# Substitutions in a nanobody against a C_GCAxxG_C_C family protein

The target was a bacterial C_GCAxxG_C_C family protein: MSTAKIAGELFDEGLSCTRSVLQATGGSINQEVLAATAGFSCGIGKSGCLCGAITGGVMALGLNWRADRSADLIAAFKEAFETTCCRGLSKSYEWMSEEHQGNCRKLTVATAGMVEKLLYDLE

We started from this nanobody, numbered sequentially along its chain: QVQLQESGGGLVQAGGSLRLSCAVSGITVSRFPTYWYRQAPGKQRELVAIILPLGGTYYADSAKGRFTISRDNTKNTVYLQMDNLKPEDTAVYYCNAENPSRNYWGQGTQVTVSS

Structure prediction before any mutation:
Amino acid sequence: MSTAKIAGELFDEGLSCTRSVLQATGGSINQEVLAATAGFSCGIGKSGCLCGAITGGVMALGLNWRADRSADLIAAFKEAFETTCCRGLSKSYEWMSEEHQGNCRKLTVATAGMVEKLLYDLE
Amino acid sequence: QVQLQESGGGLVQAGGSLRLSCAVSGITVSRFPTYWYRQAPGKQRELVAIILPLGGTYYADSAKGRFTISRDNTKNTVYLQMDNLKPEDTAVYYCNAENPSRNYWGQGTQVTVSS
Repeated sequence: MSTAKIAGELFDEGLSCTRSVLQATGGSINQEVLAATAGFSCGIGKSGCLCGAITGGVMALGLNWRADRSADLIAAFKEAFETTCCRGLSKSYEWMSEEHQGNCRKLTVATAGMVEKLLYDLE
Repeated sequence: QVQLQESGGGLVQAGGSLRLSCAVSGITVSRFPTYWYRQAPGKQRELVAIILPLGGTYYADSAKGRFTISRDNTKNTVYLQMDNLKPEDTAVYYCNAENPSRNYWGQGTQVTVSS
């Protein structure tokens, strides 16, 4: 099962975008690291930036000795979505609406796919 | 100094199984990505599997569903379980560990699958 599919399933189970991306990359993640994802979720406490899916991806890259690929994740995300800020990504949706959650799921799934490529040096 | 020592290769009939080991000294294997590669005579070395520091894994298409990479952190050892072996799996198998400064390679272990 791909990282993207796993991240979508975790999101559907109620996990934040940050935790969904991080956990979807697999492996053993201690509880303190998982707890730290709460600080990044919702665009860092609803401050409007940075997207929590990205911060989960950056955590996954760092924990897997791929921190040097973090800028590549940002570049890939901007190529796909133009901005990394929740304000821009969610501007058309009311907070917690069905449409907002659907957009967050899309971002989570896409980001998990980007992270997988970077973790394993895929195309 | 860093050393990677492969073992567990040999001759096996098609459909059989082998378990390769890569004993690592000089670095903590769980801190870095670890790879299995293989090289058949006259061919380029190709990736078989990857295990990441947190335990995430990746497999080349030729290995998916038949091979399993794993790691024992207490023994500082990486394994490749190879099931349902085919003659085309015949190759020298190498483990490889990466850090920013150097790639470390083992000497290789021969796997020969007879038809």

Every structure and every change in binding described here came from a computational model judging predicted interfaces, and none was measured.

## L52D/G56F

The first variant, L52D/G56F, was predicted to weaken binding sharply. Both positions lay in the nanobody's CDR2 loop, where L52 had rested against the target's N64, L119 and Y120, and G56 had just grazed target residues T25 to G27 and Y120. The variant could not be placed reliably on the target. Burying a charge may have been costly, or the phenylalanine ring may have lacked room.

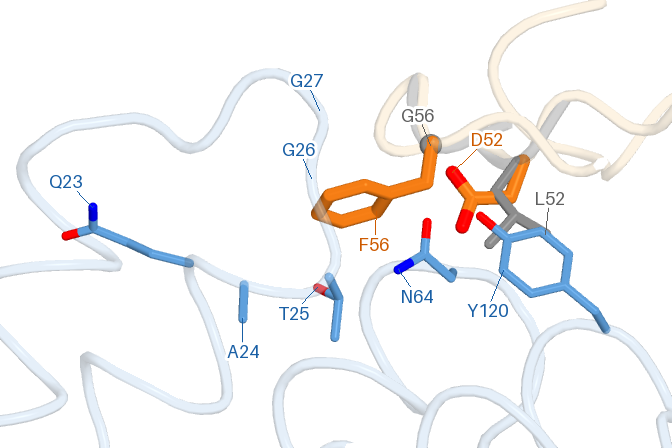
L52D/G56F laid onto the earlier pose near target T25, G26, N64 and Y120, with old side chains gray, new ones orange and target residues blue. These views use one predicted model apiece and draw its polar contacts as dashes; the text goes by what most predictions agree on, which may be fewer bonds.

## L54Y/T57G

For L54Y/T57G, also in CDR2, the predicted effect was strongly negative. L54 had touched the target's I29, L63 and N64 while its backbone hydrogen-bonded to S28 and N64, and the backbone of nanobody T57 had bonded to target Y120. No dependable pose emerged. Tyrosine may have been too bulky, and glycine may have loosened a backbone that needed to hold its shape.

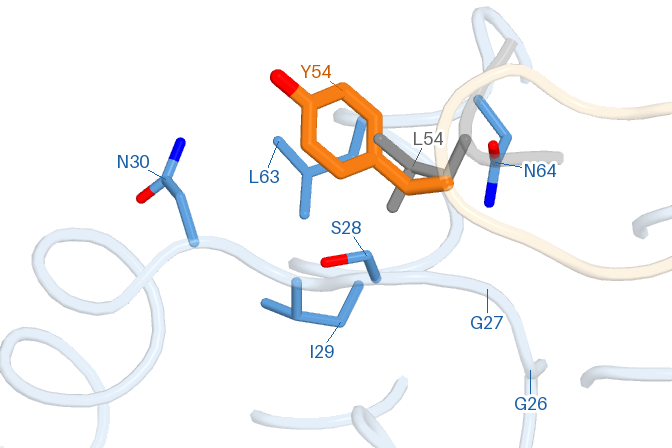
L54Y beside the target's S28, I29, L63 and N64.

## L52S/L54V

Shrinking both CDR2 leucines with L52S/L54V was computed to be highly unfavorable. Together they had covered a target surface running from I29 through L63 and N64 to Y120. The variant's position was too uncertain to show new contacts, but polar serine and short valine plausibly left much of that surface uncovered.

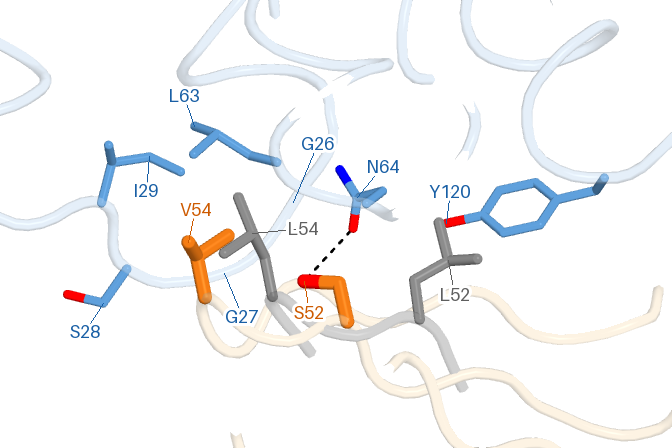
L52S/L54V with target residues I29, L63, N64 and Y120.

## L54I/E98D

Next came L54I/E98D, which was predicted to diminish binding. It reshaped the side chain beside target I29 and L63, and shortened the CDR3 acid that had formed a salt bridge with target R66. Aspartate might have fallen short of that arginine, although without a trustworthy pose we could not tell the two substitutions apart.

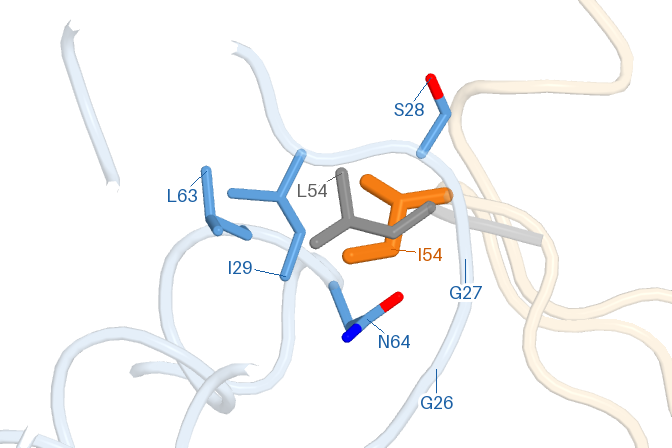
L54I next to the target's S28, I29, L63 and N64.

## I50P/L52F

I50P/L52F had a large negative predicted effect. Both original CDR2 side chains had leaned on the target's Y120, and no convincing arrangement was found for their replacements. Proline, which lacks a backbone NH, could have distorted the strand entering the loop, while phenylalanine could have crowded the space that leucine had filled.

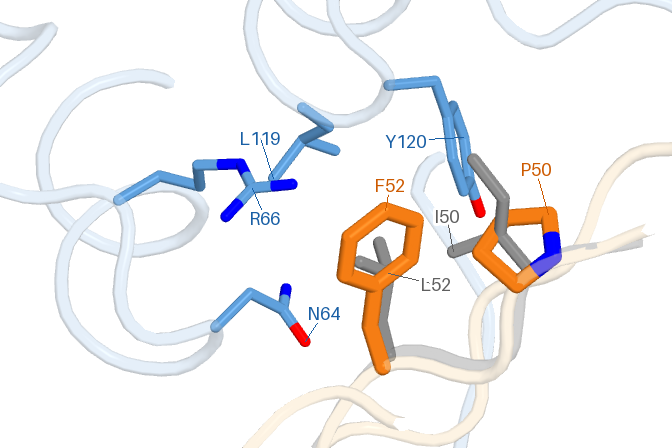
I50P/L52F overlaid on the earlier pose, with target N64, R66, L119 and Y120.

## P33R/P53G

Replacing two prolines, P33R/P53G, was computed to be unfavorable. P33 in CDR1 had sat against the target's W65 and R66, and P53 in CDR2 against its N64. The new contacts could not be established, though exchanging a rigid proline for glycine may have made CDR2 too flexible. The starting nanobody remained the best design so far.

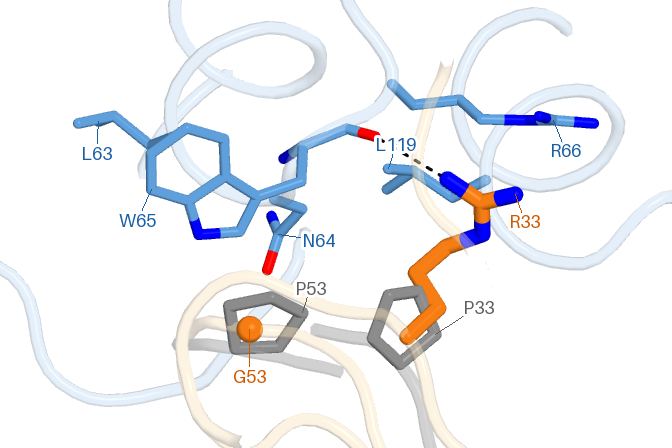
P33R/P53G facing the target's N64, W65 and R66.

## P33R/Y35L

P33R/Y35L, entirely within CDR1, was predicted to strengthen binding. Where proline had touched target W65 and R66, arginine reached out to form a salt bridge with target D121 and a hydrogen bond to the backbone of Y120. L35 made no lasting contact, giving up the tyrosine's hydrogen bond to target R66. Meanwhile, nanobody R31 and P53 took over from F32 against target W65.

The new contacts apparently outweighed some awkward charges, with nanobody R33 near target R66 and nanobody E98 near target D121. Since P33R had fared differently alongside P53G, the credit belonged to the pair. We carried both substitutions forward.

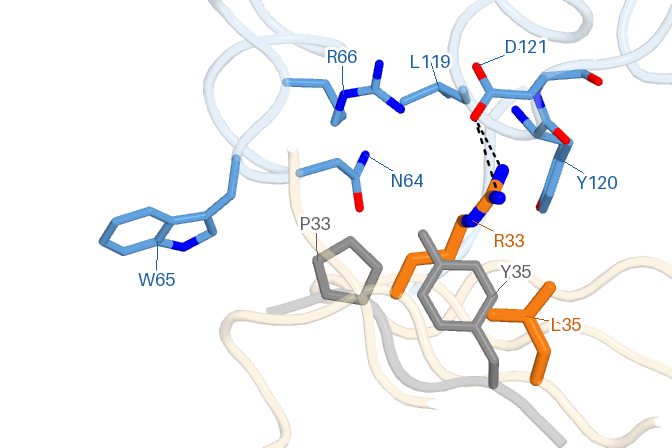
P33R/Y35L among target residues W65, R66, Y120 and D121.

## R33N/G55R

On that new background, R33N/G55R was predicted to diminish binding greatly. No reliable complex resulted. Asparagine, shorter and neutral, could not preserve the salt bridge to target D121 and may have missed the Y120 backbone too. In CDR2, a large arginine may have fitted poorly where G55 had only brushed target G27.

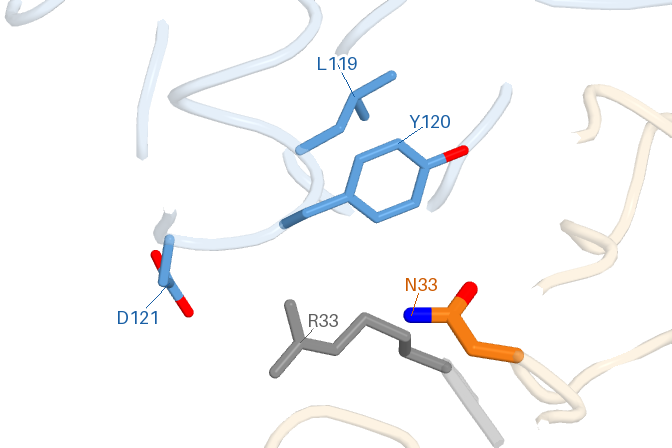
R33N opposite the target's L119, Y120 and D121.

## T28D/L54R

With T28D/L54R, the predicted effect was essentially neutral. Position 28 in CDR1 had no persistent contact before or after. R54 preserved the leucine's backbone hydrogen bonds and its contacts with target L63 and N64, while adding contact with G27 and a hydrogen bond to the S28 backbone. Arginine's long hydrocarbon stem may have stood in for leucine. Neither substitution was kept.

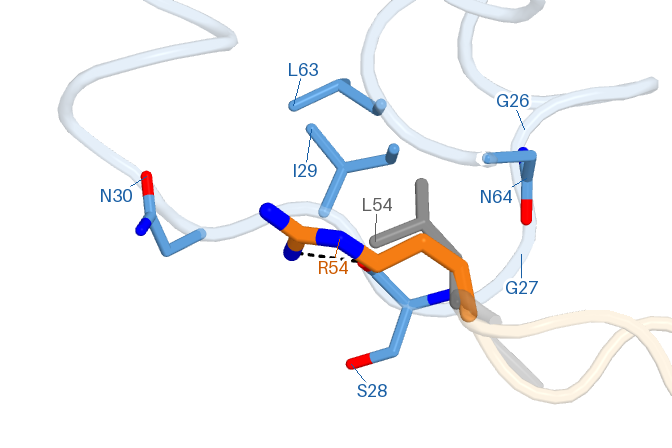
L54R alongside target G27, S28, L63 and N64.

## L54Q/G56H

The CDR2 pair L54Q/G56H was computed to be very unfavorable, and its pose was left in doubt. Glutamine offered less nonpolar surface than leucine to target L63 and N64. Histidine put a ring where glycine had passed close to target T25 through G27, so crowding was again a possible cause.

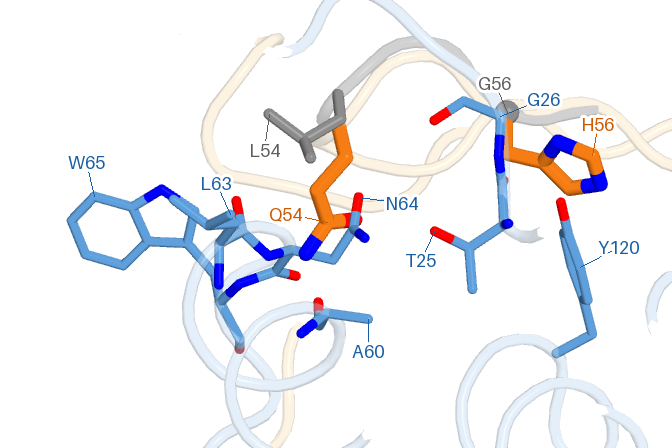
L54Q/G56H superimposed on the earlier pose near target T25, G26, L63, N64 and Y120.

## L54R/Y58K

Another CDR2 pair, L54R/Y58K, was predicted to boost binding. R54 made the same contacts as it had in T28D/L54R. K58 stayed against target Y120 but gave up the tyrosine's contact with L122, which nanobody framework residue L47 picked up. Nanobody R33 traded its salt bridge with target D121 for a hydrogen bond to that residue's backbone, and nanobody E98 no longer sat close to the D121 charge.

The earlier neutral result hinted that Y58K mattered more, but T28D could have masked a benefit from L54R. Both substitutions joined P33R/Y35L in the best design so far.

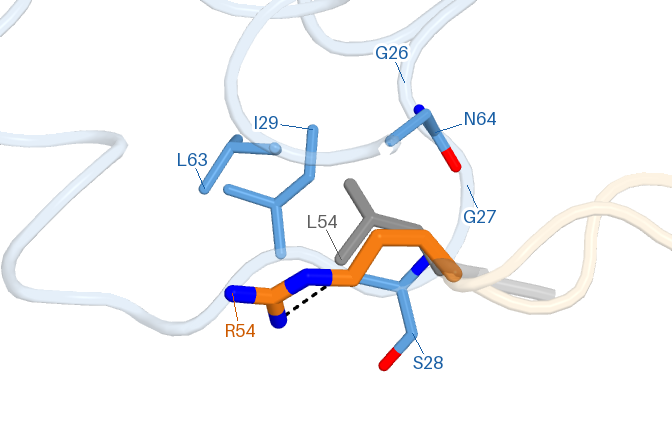
L54R with the target's G27, S28, I29, L63 and N64.

## I50T/K58N

The predicted effect of I50T/K58N was negative. Both CDR2 positions touched target Y120 before and after, so the contacts alone did not explain it. Perhaps threonine and asparagine gave the aromatic ring less hydrocarbon to lie against than isoleucine and the lysine stem had.

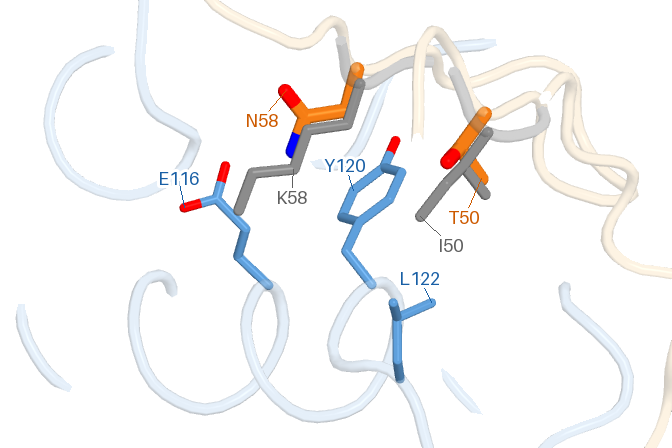
I50T/K58N around target E116, Y120 and L122.

## L52V/G56N

L52V/G56N was predicted to weaken binding severely. V52 still met target N64 and Y120 but no longer reached L119. N56 gained a hydrogen bond to the backbone of target T25, while neighboring nanobody T57 lost its backbone bond to target Y120. This suggested that CDR2 had shifted, at a cost the new bond could not repay.

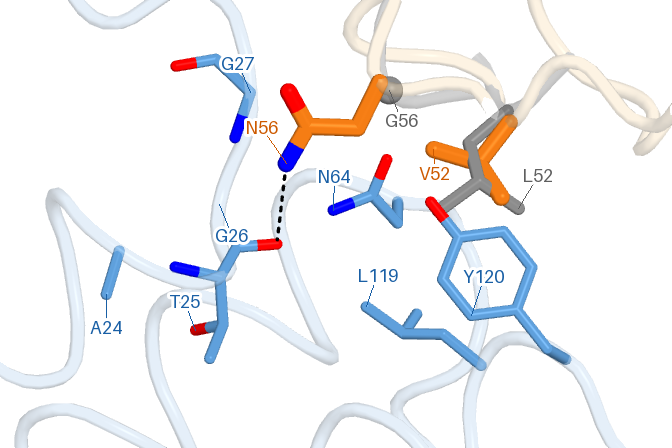
L52V/G56N near the target's T25, N64, L119 and Y120.

## R31E/K58N

R31E/K58N was computed to be strongly unfavorable. E31 in CDR1 still touched target W65, and N58 still touched target Y120, but other contacts changed. Nanobody R33 lost its hydrogen bonds to the target backbone at Y120 and D121 and returned to the salt bridge. Nanobody L47 left target L122, and nanobody E98 again approached target D121. Much of the rearrangement seen with L54R/Y58K was thus undone, which may explain the loss.

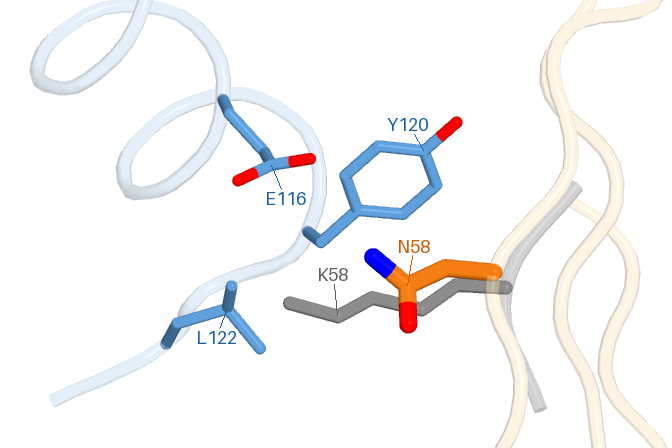
K58N beside target residues E116, Y120 and L122.

## P53Q/R54Q

Placing two glutamines in CDR2, P53Q/R54Q, was predicted to diminish binding. Q53 added hydrogen bonds with target N64. Q54 bonded to the backbone of target L63 but lost arginine's contact with G27 and its extra bond to S28. Farther away, nanobody R33 lost its bond to target Y120, and nanobody P100 parted from target R66. Local gains seemed to come at the expense of the overall fit.

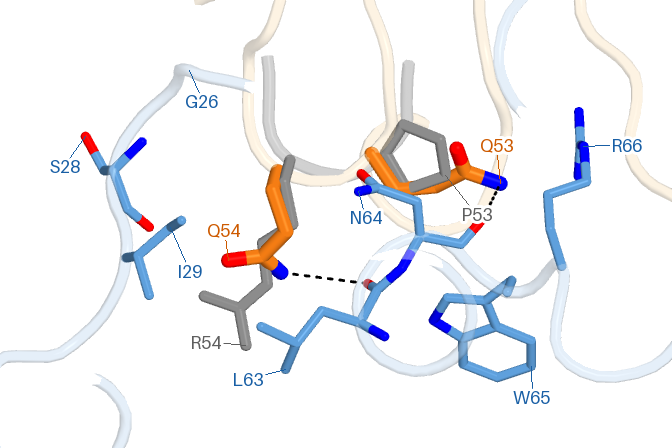
P53Q/R54Q with target S28, L63, N64 and W65.

## R33N/P100Y

For R33N/P100Y, the predicted effect was large and negative. In the best design so far, R33 bonded to the target backbone at L119, Y120 and D121, while P100 in CDR3 lay against target R66 and D68. The variant yielded no credible pose. Asparagine probably lacked the reach of arginine, though tyrosine might also have disturbed CDR3.

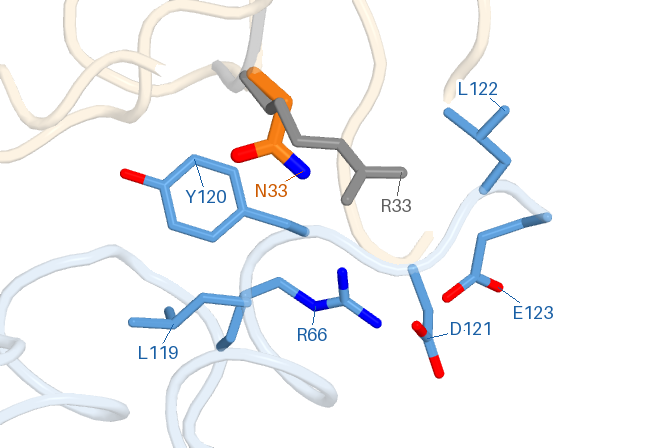
R33N laid onto the earlier pose beside target R66, L119, Y120 and D121.

## R54I/N99D

R54I/N99D was computed to be favorable. I54 gave up arginine's contact with target G27 and its extra bond to S28, but reached I29 and held on to L63 and N64, with its own backbone hydrogen bonds intact. Position 99 in CDR3 had no stable target contact as either residue.

A nonpolar side chain plausibly suited target I29 and L63, though an indirect contribution from N99D remained possible. In hindsight, the result also cast suspicion on E98D in the earlier L54I/E98D. We carried both R54I and N99D forward.

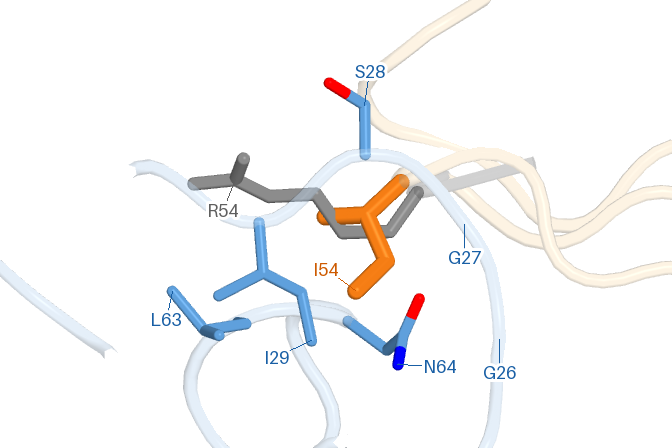
R54I against the target's S28, I29, L63 and N64.

## R31W/T57W

Introducing two tryptophans, R31W/T57W, was predicted to weaken binding. W31 touched target W65 as arginine had, and W57 retained the backbone hydrogen bond to target Y120. Nanobody K58 even gained a salt bridge with target E116. These contacts did not account for the decline.

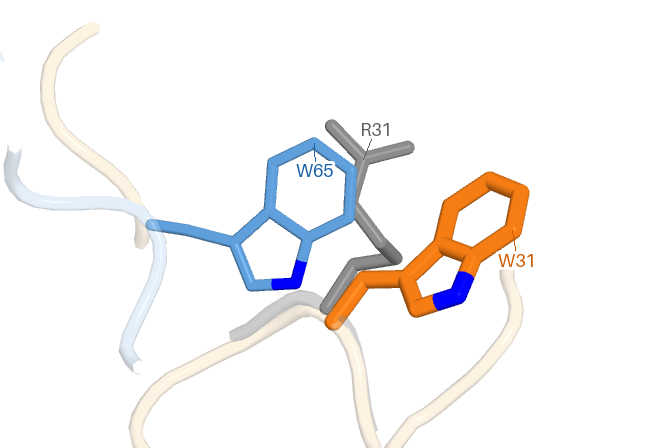
R31W next to the target's W65.

## R31E/I54R

R31E/I54R had a negative predicted effect. E31 stayed against target W65, while R54 regained the extra hydrogen bond to target S28 and lost contact with I29. The missing nonpolar contact may have mattered. So may the charge reversal at nanobody position 31, since both variants containing it fared poorly.

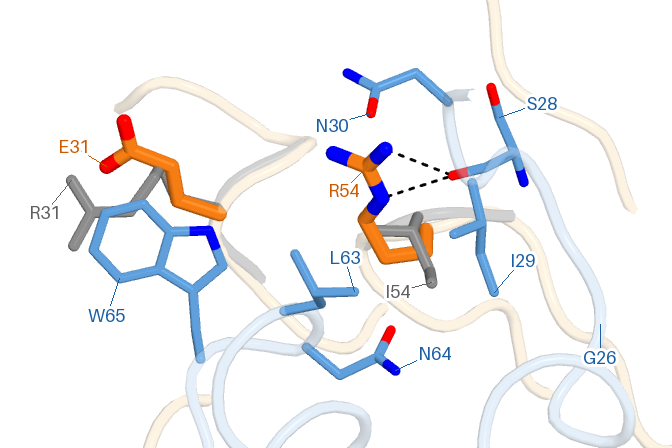
R31E/I54R with target residues S28, I29, L63, N64 and W65.

## P33R/Y35L/L54I/Y58K/N99D

The best design overall emerged from the R54I/N99D step. It differed from the starting nanobody by P33R/Y35L/L54I/Y58K/N99D, which together were predicted to strengthen binding greatly, and its interface was modelled with confidence.

Its sequence was: QVQLQESGGGLVQAGGSLRLSCAVSGITVSRFRTLWYRQAPGKQRELVAIILPIGGTKYADSAKGRFTISRDNTKNTVYLQMDNLKPEDTAVYYCNAEDPSRNYWGQGTQVTVSS

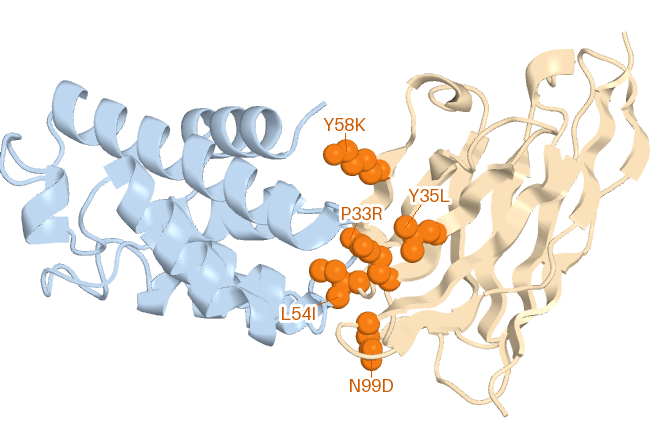
The whole final complex, with the target pale blue, the nanobody pale orange and the side chains that differ from the start as orange spheres.

## What the predictions favored against this target

CDR2 carried most of the modelled interface. The predictions favored aliphatic side chains at nanobody positions 50 and 52 against target Y120, with leucine at 52 also reaching N64 and L119, and proline at 53 against target N64 and W65. Position 54 accepted leucine, arginine or isoleucine, all of which offered hydrocarbon to target L63, and the best design used isoleucine, which also met I29. Backbone hydrogen bonds tied nanobody position 54 to target S28 and N64, and nanobody T57 to target Y120. Lysine at nanobody position 58 provided a long stem beside that same tyrosine.

Outside CDR2, the predictions favored arginine at nanobody position 33, introduced together with L35 and long enough to donate hydrogen bonds to the target backbone from L119 to D121. Nanobody R31 against target W65, L47 against target L122, and P100 against target R66 and D68 completed the interface.

The predictions disfavored variants that replaced nanobody G55, G56 or P53, moved away from I50, L52 or T57, put asparagine at 33 or 58, or put glutamate at 31. Because substitutions always came in pairs, each of these warnings was an inference. Added hydrogen bonds or salt bridges did not guarantee better predicted binding, and the favored designs kept CDR2's nonpolar fit and backbone bonds intact while R33 held the target's backbone.